The target is a calcineurin-like phosphoesterase domain-containing protein.

Target sequence: MEGKRVIWFLGDVHGRFDHVIRLVKLHRPEAVVFLGDLECSLPLDMILRPIFDITEIWFIHGNHDSGFPAYWHNLYGCGLAERSLHGRVVEIAGYRIAGLGGTFESQVWLPGSPDTGIQSYADYLDRLAIRPQHEDIVATKKQHALSAIYPDDYFTLAMERADILICHEAPSCHPHGYSEIDELAQAMGAKMVVHGHHHDSLDYRSEWPRLGFEAHGVAFRSIMAIDGSVIN

Starting nanobody, numbered sequentially along the chain: QWQLVESGGGLVQAGGSLRLSCTASGFTFPPQLMGWYRQTAGNEREWVAFIMLSGSTGYADSVKGRFTISRDNAKNTVYLQMNSLKPEDTAVYYCATNNPDSEELFSWGQGTPVTVSS

Predicted structure:
């Protein structure tokens, strides 16, 4: 019961928030953390206003959150923009929680691919300026690259300590995960990693000894409390 | 107990190159994160470059394109190849590793001075 009221991790909601609002009103957790792919059709602070007085709201972005300018603006241009955990470690309900939003992308950094030399969004913009391209193509590339994982954000986190790492990408125990997520968690000393993106909740318990942390995936529009229980 | 031994510092003219080395010992498992900080008199240490056990790298804006970090895991050694050196690169360079089981964020070497003359 106590663990169910502390921190909730919210799997890829893809524009649906009714279940979050209902369950927060019912159970009154201390904090909720969105694991990306919110796809906000309205400013997030307008959507979640009914629960402002109940819980602390935190998030990371996913790759779908940079799919359209409106989604990004409704997330980062609203009154909850300061609640992004991307590239930061914040104390939430007594836990040091680190966040890494977005996805590895070949135009920036895809593990196992040749080094692009890009370390930041600013570097990516400089790279785009070298080649003449149609302005609509450039605008689309700039928009989509907002949610890429940049080495600068990754290494900023690697130089800090955390209890929990939340990320949109999965660690290596997922068939489409990355050992770079494992390494980040291990460098930070994190004992738990919670991920979204893949819309599944595979059982990673057999992998925990080799990883050195508890890995958890939160399924499509699902809610997992910090004690590992599913909230319904 | 972790020990970090740096080498390769010295005096070099602007536009020149140096290669720093740091060998780590005394750990049970290889450090996940190894790299370099630098410090000028009266300032805080600033990070320069880091490399993960798998080879993933990150660089400070002031050095990217000029410095290359690499790692030989069999020798527990990290290297910093410093090219196109500028007078503002003058500093004491410290090897660093993280140990997440320690109260200290980093274990540090004693530092190796680098002077870049104009």
């Amino acid at each position: 019961m106590e663990g169910k009221r502390v921190i909730w991790f919210l799997g890829d909601v893809h524009g649906r928030f009714d279940h979050v609002i209902r369950l927060v009103k019912l159970h009154r957790p201390e904090a909720v953390v969105f694991l990306g792919d919110l796809e906000c059709s309205l400013p997030l602070d307008m959507i979640l206003r009914p629960i402002f007085d109940i819980t602390e709201i935190w998030f990371i972005h996913g790759n779908h959150d940079s799919g359209f300018p409106a989604y990004w603006h409704n997330l980062y241009g609203c009154g909850l923009a300061e609640r992004s955990l991307h590239g930061r470690v914040v104390e939430i309900a007594g836990y040091r929680i680190a966040g890494l939003g977005g996805t590895f992308e070949s135009q920036v950094w895809l593990p196992g691919s040749p080094d692009t030399g890009i370390q930041s969004y600013a570097d990516y913009l400089d790279r785009l300026a070298i080649r003449p391209q149609h302005e609509d193509i450039v605008a689309t590339k700039k928009q989509h690259a907002l949610s890429a994982i940049y080495p600068d954000d990754y290494f900023t986190l690697a130089m800090e300590r955390a209890d929990i790492l939340i990320c949109h990408e999965a660690p290596s125990c997922h068939p489409h995960g990355y050992s770079e997520i494992d390494e980040l968690a291990q460098a930070m000393g994190a004992k738990m990693v919670v991920h979204g993106h893949h819309h599944d909740s595979l059982d990673y318990r057999s992998e925990w000894p080799r990883l050195g942390f508890e890995a958890h995936g939160v399924a499509f529009r699902s809610i997992m409390a910090i004690d590992g229980s599913v909230i319904n | 107990q972790w020990q970090l031994v740096e080498s390769g510092g010295g005096l070099v003219q602007a536009g020149g190159s140096l290669r720093l080395s740091c060998t780590a010992s005394g750990f049970t498992f290889p450090p996940q994160l190894m790299g370099w900080y630098r410090q000028t008199a009266g300032n805080e240490r600033e990070w320069v470059a880091f490399i993960m056990l798998s080879g993933s790298t990150g660089y400070a804006d002031s050095v990217k394109g000029r410095f290359t970090i690499s790692r030989d895991n069999a020798k527990n050694t990290v290297y910093l190849q410093m090219n196109s050196l500028k007078p503002e690169d003058t500093a004491v360079y410290y090897c660093a590793t993280n140990n997440p089981d320690s109260e200290e964020l980093f274990s540090w070497g004693q530092g190796t001075p680098v002077t870049v003359s104009s």

All structures and binding effects described here are predicted by computation, and none has been measured.

The first trial, M52->I in the binder's CDR2, is predicted to destabilize the complex. Isoleucine lies against target Y154, F155 and E183, as methionine does, and nearby contacts shift both ways: binder L53 and S56 find partners while Q32 leaves target E183. These changes don't explain the loss, though a rigid, branched side chain may fit less well than flexible methionine.

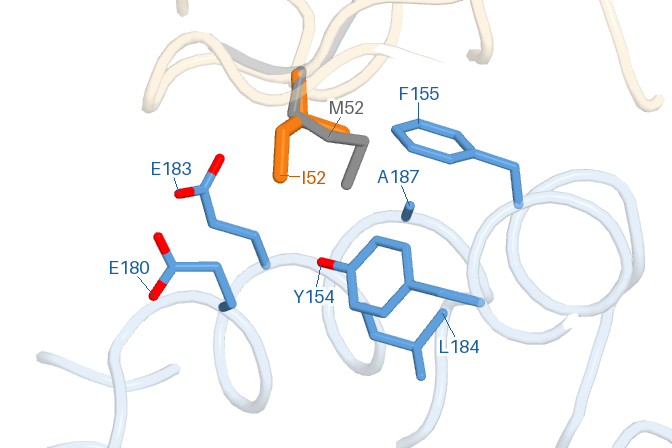
M52->I beside target Y154, F155 and E183, with the old side chain gray, the new one orange and target residues blue. The close-ups each come from a single predicted structure, whose polar contacts are dashed; the text follows the consensus of the predictions, so the two can differ.

Next, N99->Q and L105->D are made together in CDR3, and predicted affinity decreases. Position 99 keeps its backbone hydrogen bond to target R161. L105 rests against target M159, E160 and R161, whereas aspartate only grazes R161. Lost packing is the likelier cause, but neither mutation is tested alone.

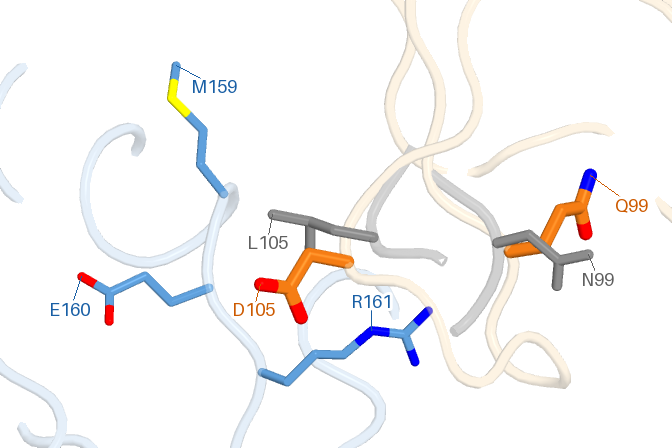
N99->Q and L105->D with target M159, E160 and R161.

Also in CDR3, N98->A is predicted to destabilize the complex severely. The asparagine hydrogen-bonds to the backbone of target A187, and with alanine the binder cannot be placed reliably. The amide probably anchors the loop in a way that a methyl group cannot.

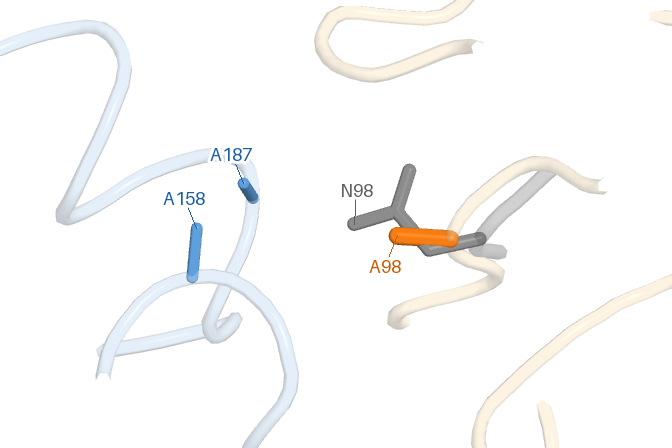
N98->A with target A158 and A187.

Two residues along, P100->E lowers predicted affinity. Proline only brushes target R161 and the stretch from Q186 to G189, and glutamate finds no consistent partner. With so little contact at stake, proline may matter mainly for holding CDR3 in shape.

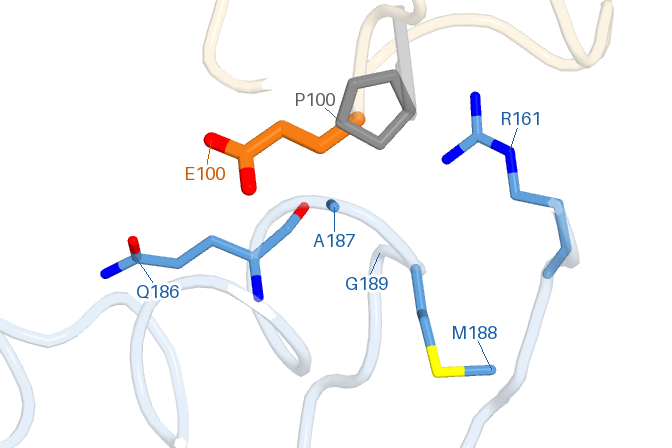
P100->E near target R161 and Q186 through G189.

In CDR2, S54->G is predicted to stabilize the complex, and it joins the baseline, the design on which later trials build. The serine hydroxyl's hydrogen bond to target E183 disappears, but the backbone bond stays, and binder S56 now meets target W109. Glycine may let the turn settle into a shape worth more than the lost bond.

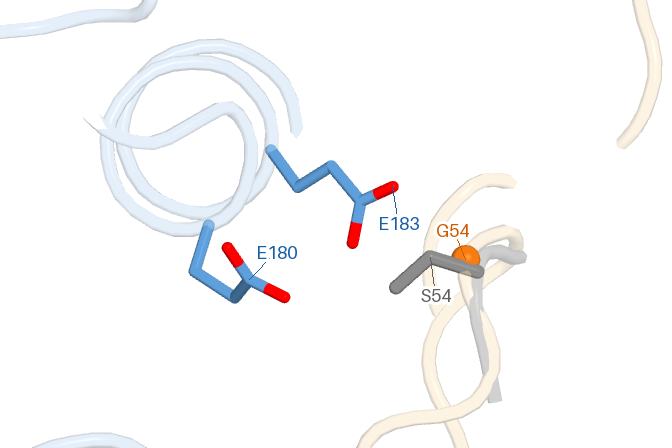
S54->G beside target E180 and E183.

With G58->L, further along CDR2, predicted affinity increases, and the mutation is kept. Glycine hardly reaches target Q119 and F155, while leucine packs against both, as well as P151 and D152. Binder S56 also gains target F155, and binder D61 is no longer close to the like-charged target D152. Filling this space apparently outweighs the packing lost by binder W47 on target M159 and by binder Y59 on target Q119.

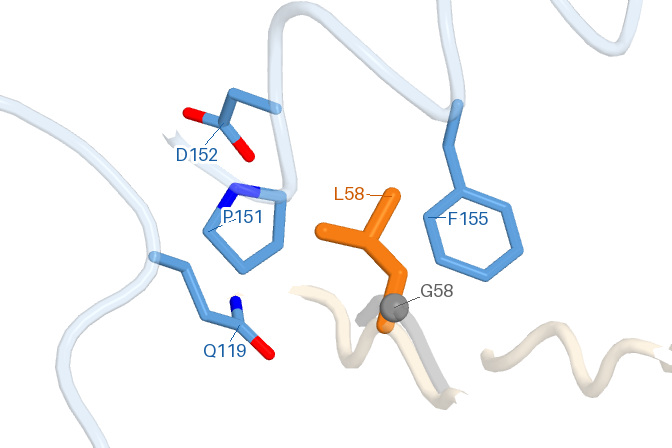
G58->L among target Q119, P151, D152 and F155.

On this baseline, M52->N sharply decreases predicted affinity. Methionine spans target Y154, F155 and E183, but asparagine reaches only F155, and binder Q32 stops packing on target E183. A short, polar side chain seems unable to cover this partly aromatic surface.

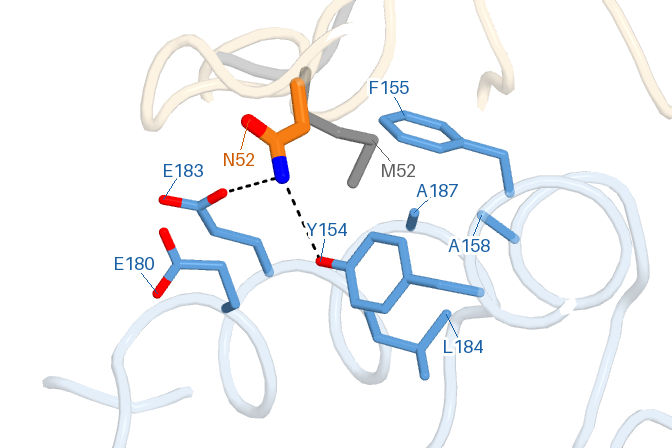
M52->N with target Y154, F155, E183 and their neighbours.

The CDR2 mutation F50->M leaves predicted affinity about the same, so the baseline keeps phenylalanine. Either residue sits against target F155 and M159, which suggests that hydrophobic bulk matters more here than the ring itself.

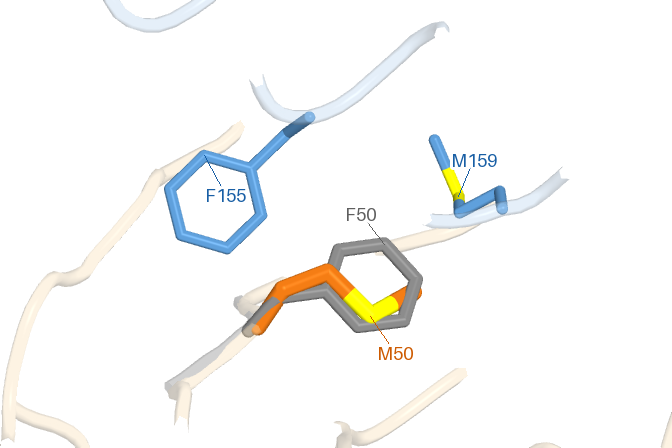
F50->M against target F155 and M159.

Y59->F, in the same loop, is predicted to be neutral and is not adopted. This position hydrogen-bonds to target Q119 through its backbone, so the interaction survives removal of the tyrosine hydroxyl.

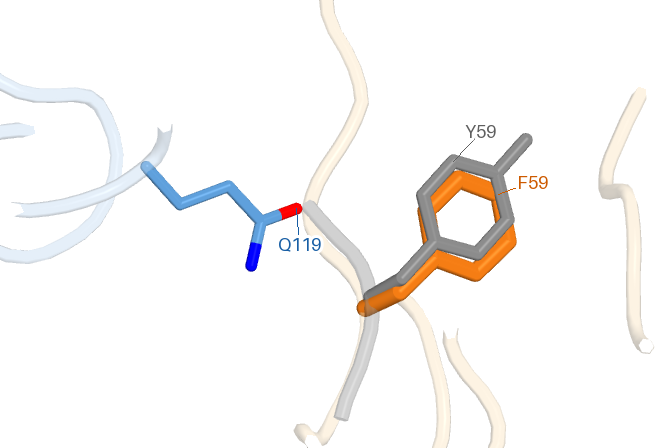
Y59->F beside target Q119.

The next trial, L58->E, is predicted to destabilize the complex greatly. Glutamate touches the same target residues as leucine and even adds a hydrogen bond to the backbone of D152. However, it brings a negative charge close to that aspartate, and binder S56 loses target F155. Repulsion and the cost of partly burying a carboxylate probably overwhelm the new bond.

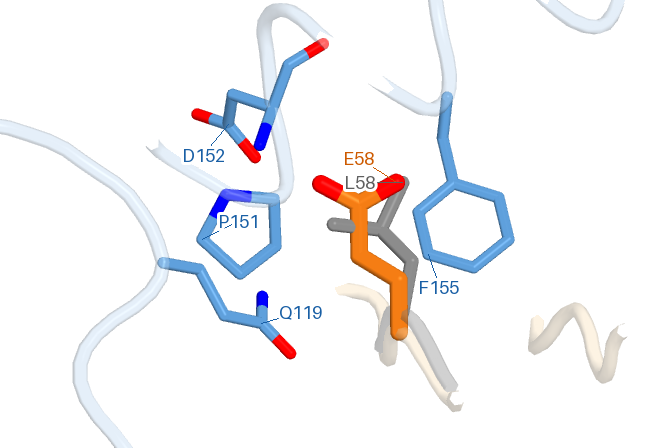
L58->E among target Q119, P151, D152 and F155.

Predicted affinity decreases with G54->N. Asparagine keeps the backbone bond to target E183, adds a side-chain bond to it and packs against E180 and E183, while binder Q32 loses its packing on target E183. Serine and asparagine both offer an extra hydrogen bond and both trail glycine, so this turn appears to value small size or backbone freedom more.

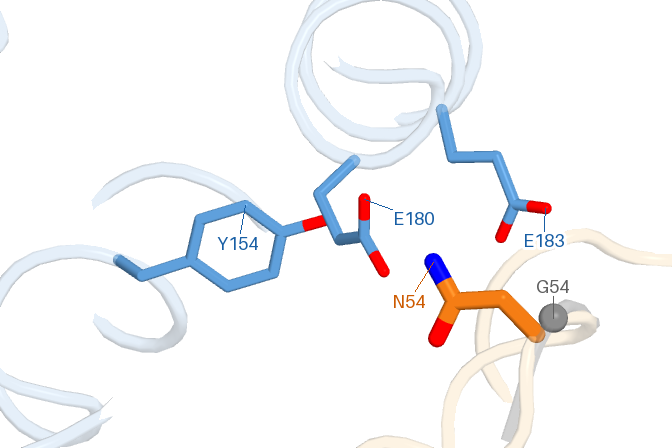
G54->N with target Y154, E180 and E183.

In CDR1, L33->D causes a large drop in predicted affinity. Leucine lies on a hydrophobic patch formed by target F155, A158 and M159, and the aspartate variant has no dependable binding geometry. A carboxylate there would presumably have to shed water with nothing to pair with in return.

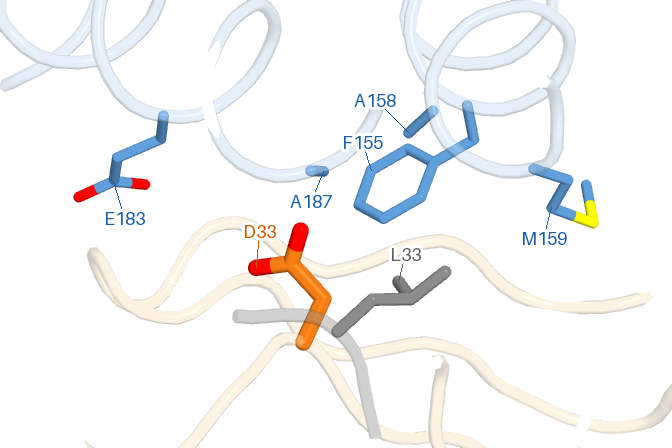
L33->D, laid onto the baseline's pose, with target F155, A158 and M159.

Combining Q32->I in CDR1 with S56->A in CDR2 is predicted to stabilize the complex, and both enter the baseline. Isoleucine trades glutamine's hydrogen bond to target Q186 for packing on that residue, and still touches E183 and A187. Alanine keeps serine's contact with target F155 and adds W109, while binder D61 is no longer near the like-charged target D123. Both mutations put more nonpolar surface against the target, which may explain the gain, but their contributions cannot be separated.

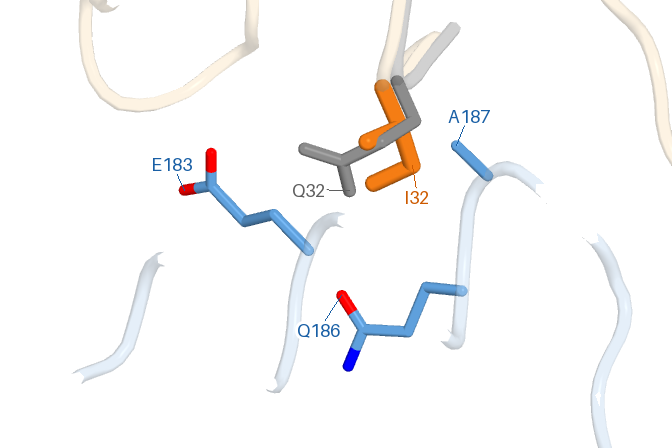
Q32->I against target E183, Q186 and A187.

E104->D in CDR3 has essentially no effect on predicted affinity, and glutamate stays. The hydrogen bond to target R161 comes from the binder's backbone and persists with the shorter side chain.

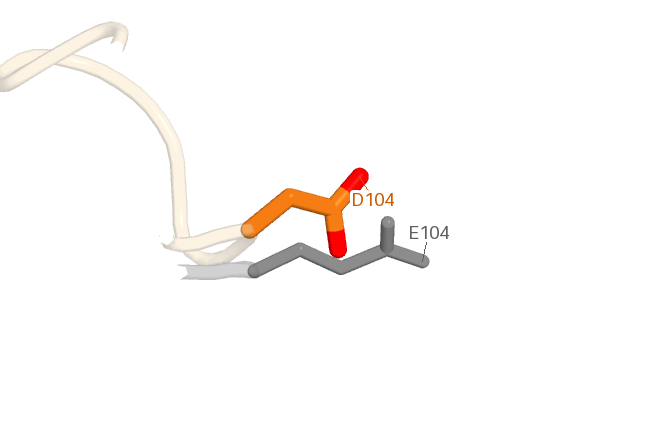
E104->D, with no target residue close enough to be drawn.

With T57->V in CDR2, the predicted stability of the complex is about unchanged, and the baseline stands. The two side chains are similar in shape, and each only skims target Q119, P151 and F155, so the hydroxyl seems to matter little.

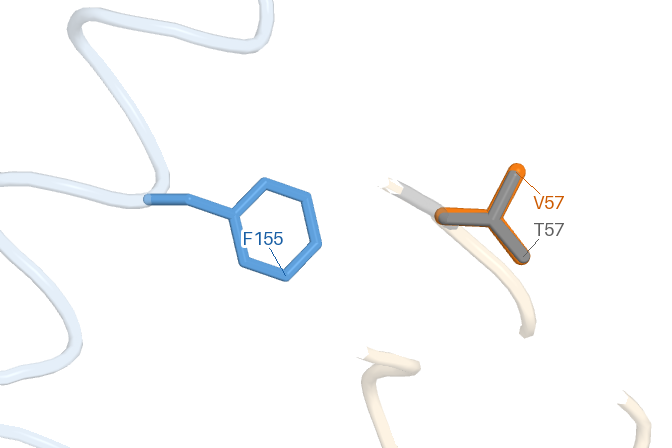
T57->V near target F155.

M52->K is predicted to destabilize the complex strongly. Lysine keeps target Y154 and F155 and forms salt bridges with E180 and E183, but it gives up packing on A158 and E183, and binder G54 loses its backbone bond to target E183. The charge pairs apparently cannot repay those losses. Together with isoleucine and asparagine, this points to a site that prefers a long, flexible, uncharged side chain.

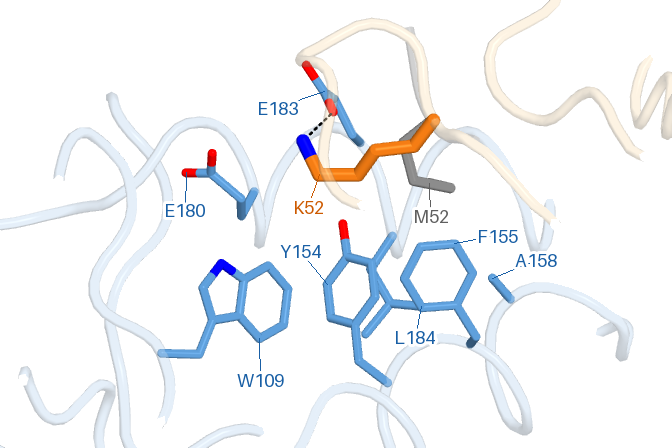
M52->K with target Y154, F155, A158, E180 and E183.

The best design overall comes from the Q32->I and S56->A trial and also carries S54->G and G58->L. Its predicted affinity is far higher than that of the starting nanobody, and its interface is modelled with confidence.

Final sequence: QWQLVESGGGLVQAGGSLRLSCTASGFTFPPILMGWYRQTAGNEREWVAFIMLGGATLYADSVKGRFTISRDNAKNTVYLQMNSLKPEDTAVYYCATNNPDSEELFSWGQGTPVTVSS

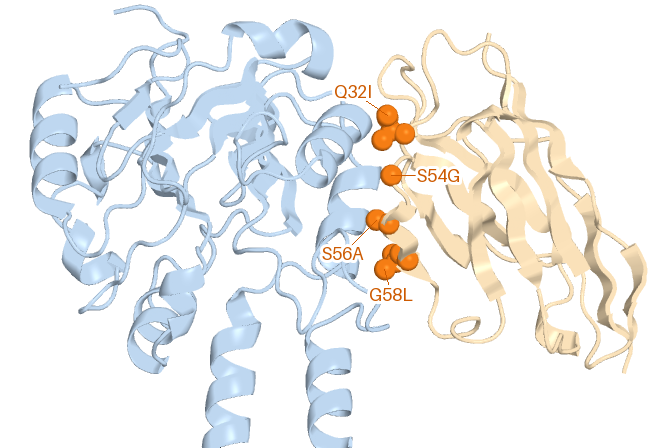
The whole final complex, with the target pale blue, the binder pale orange and the side chains that differ from the start as orange spheres.

The predictions favor a binder that covers the target's helical surface around F155, A158 and M159 with nonpolar side chains: leucine at 33, phenylalanine or methionine at 50, and methionine at 52. Leucine at 58 extends that cover toward target Q119, P151 and D152. Isoleucine at 32 and alanine at 56 are favored as a pair, lying against target A187 and W109 respectively.

Around this core, the polar contacts largely involve backbone atoms. Binder 54, best as glycine, bonds to target E183, binder 59 to target Q119, and binder 99, 102 and 104 to target R161; conservative swaps at 59 and 104 are tolerated. Framework K64 adds a salt bridge to target D123, though no trial tests it. In CDR3, the predictions favor keeping P100 and especially N98, whose amide bonds to the target backbone at A187 initially and at A158 in the final design.

The changes to avoid are acidic residues at binder 33, 58 and 100, and possibly 105; branched, short polar or charged replacements at 52; and polar side chains at 54. On this target, an added hydrogen bond or salt bridge is not predicted to improve affinity when it comes at the expense of nonpolar fit or, apparently, loop shape.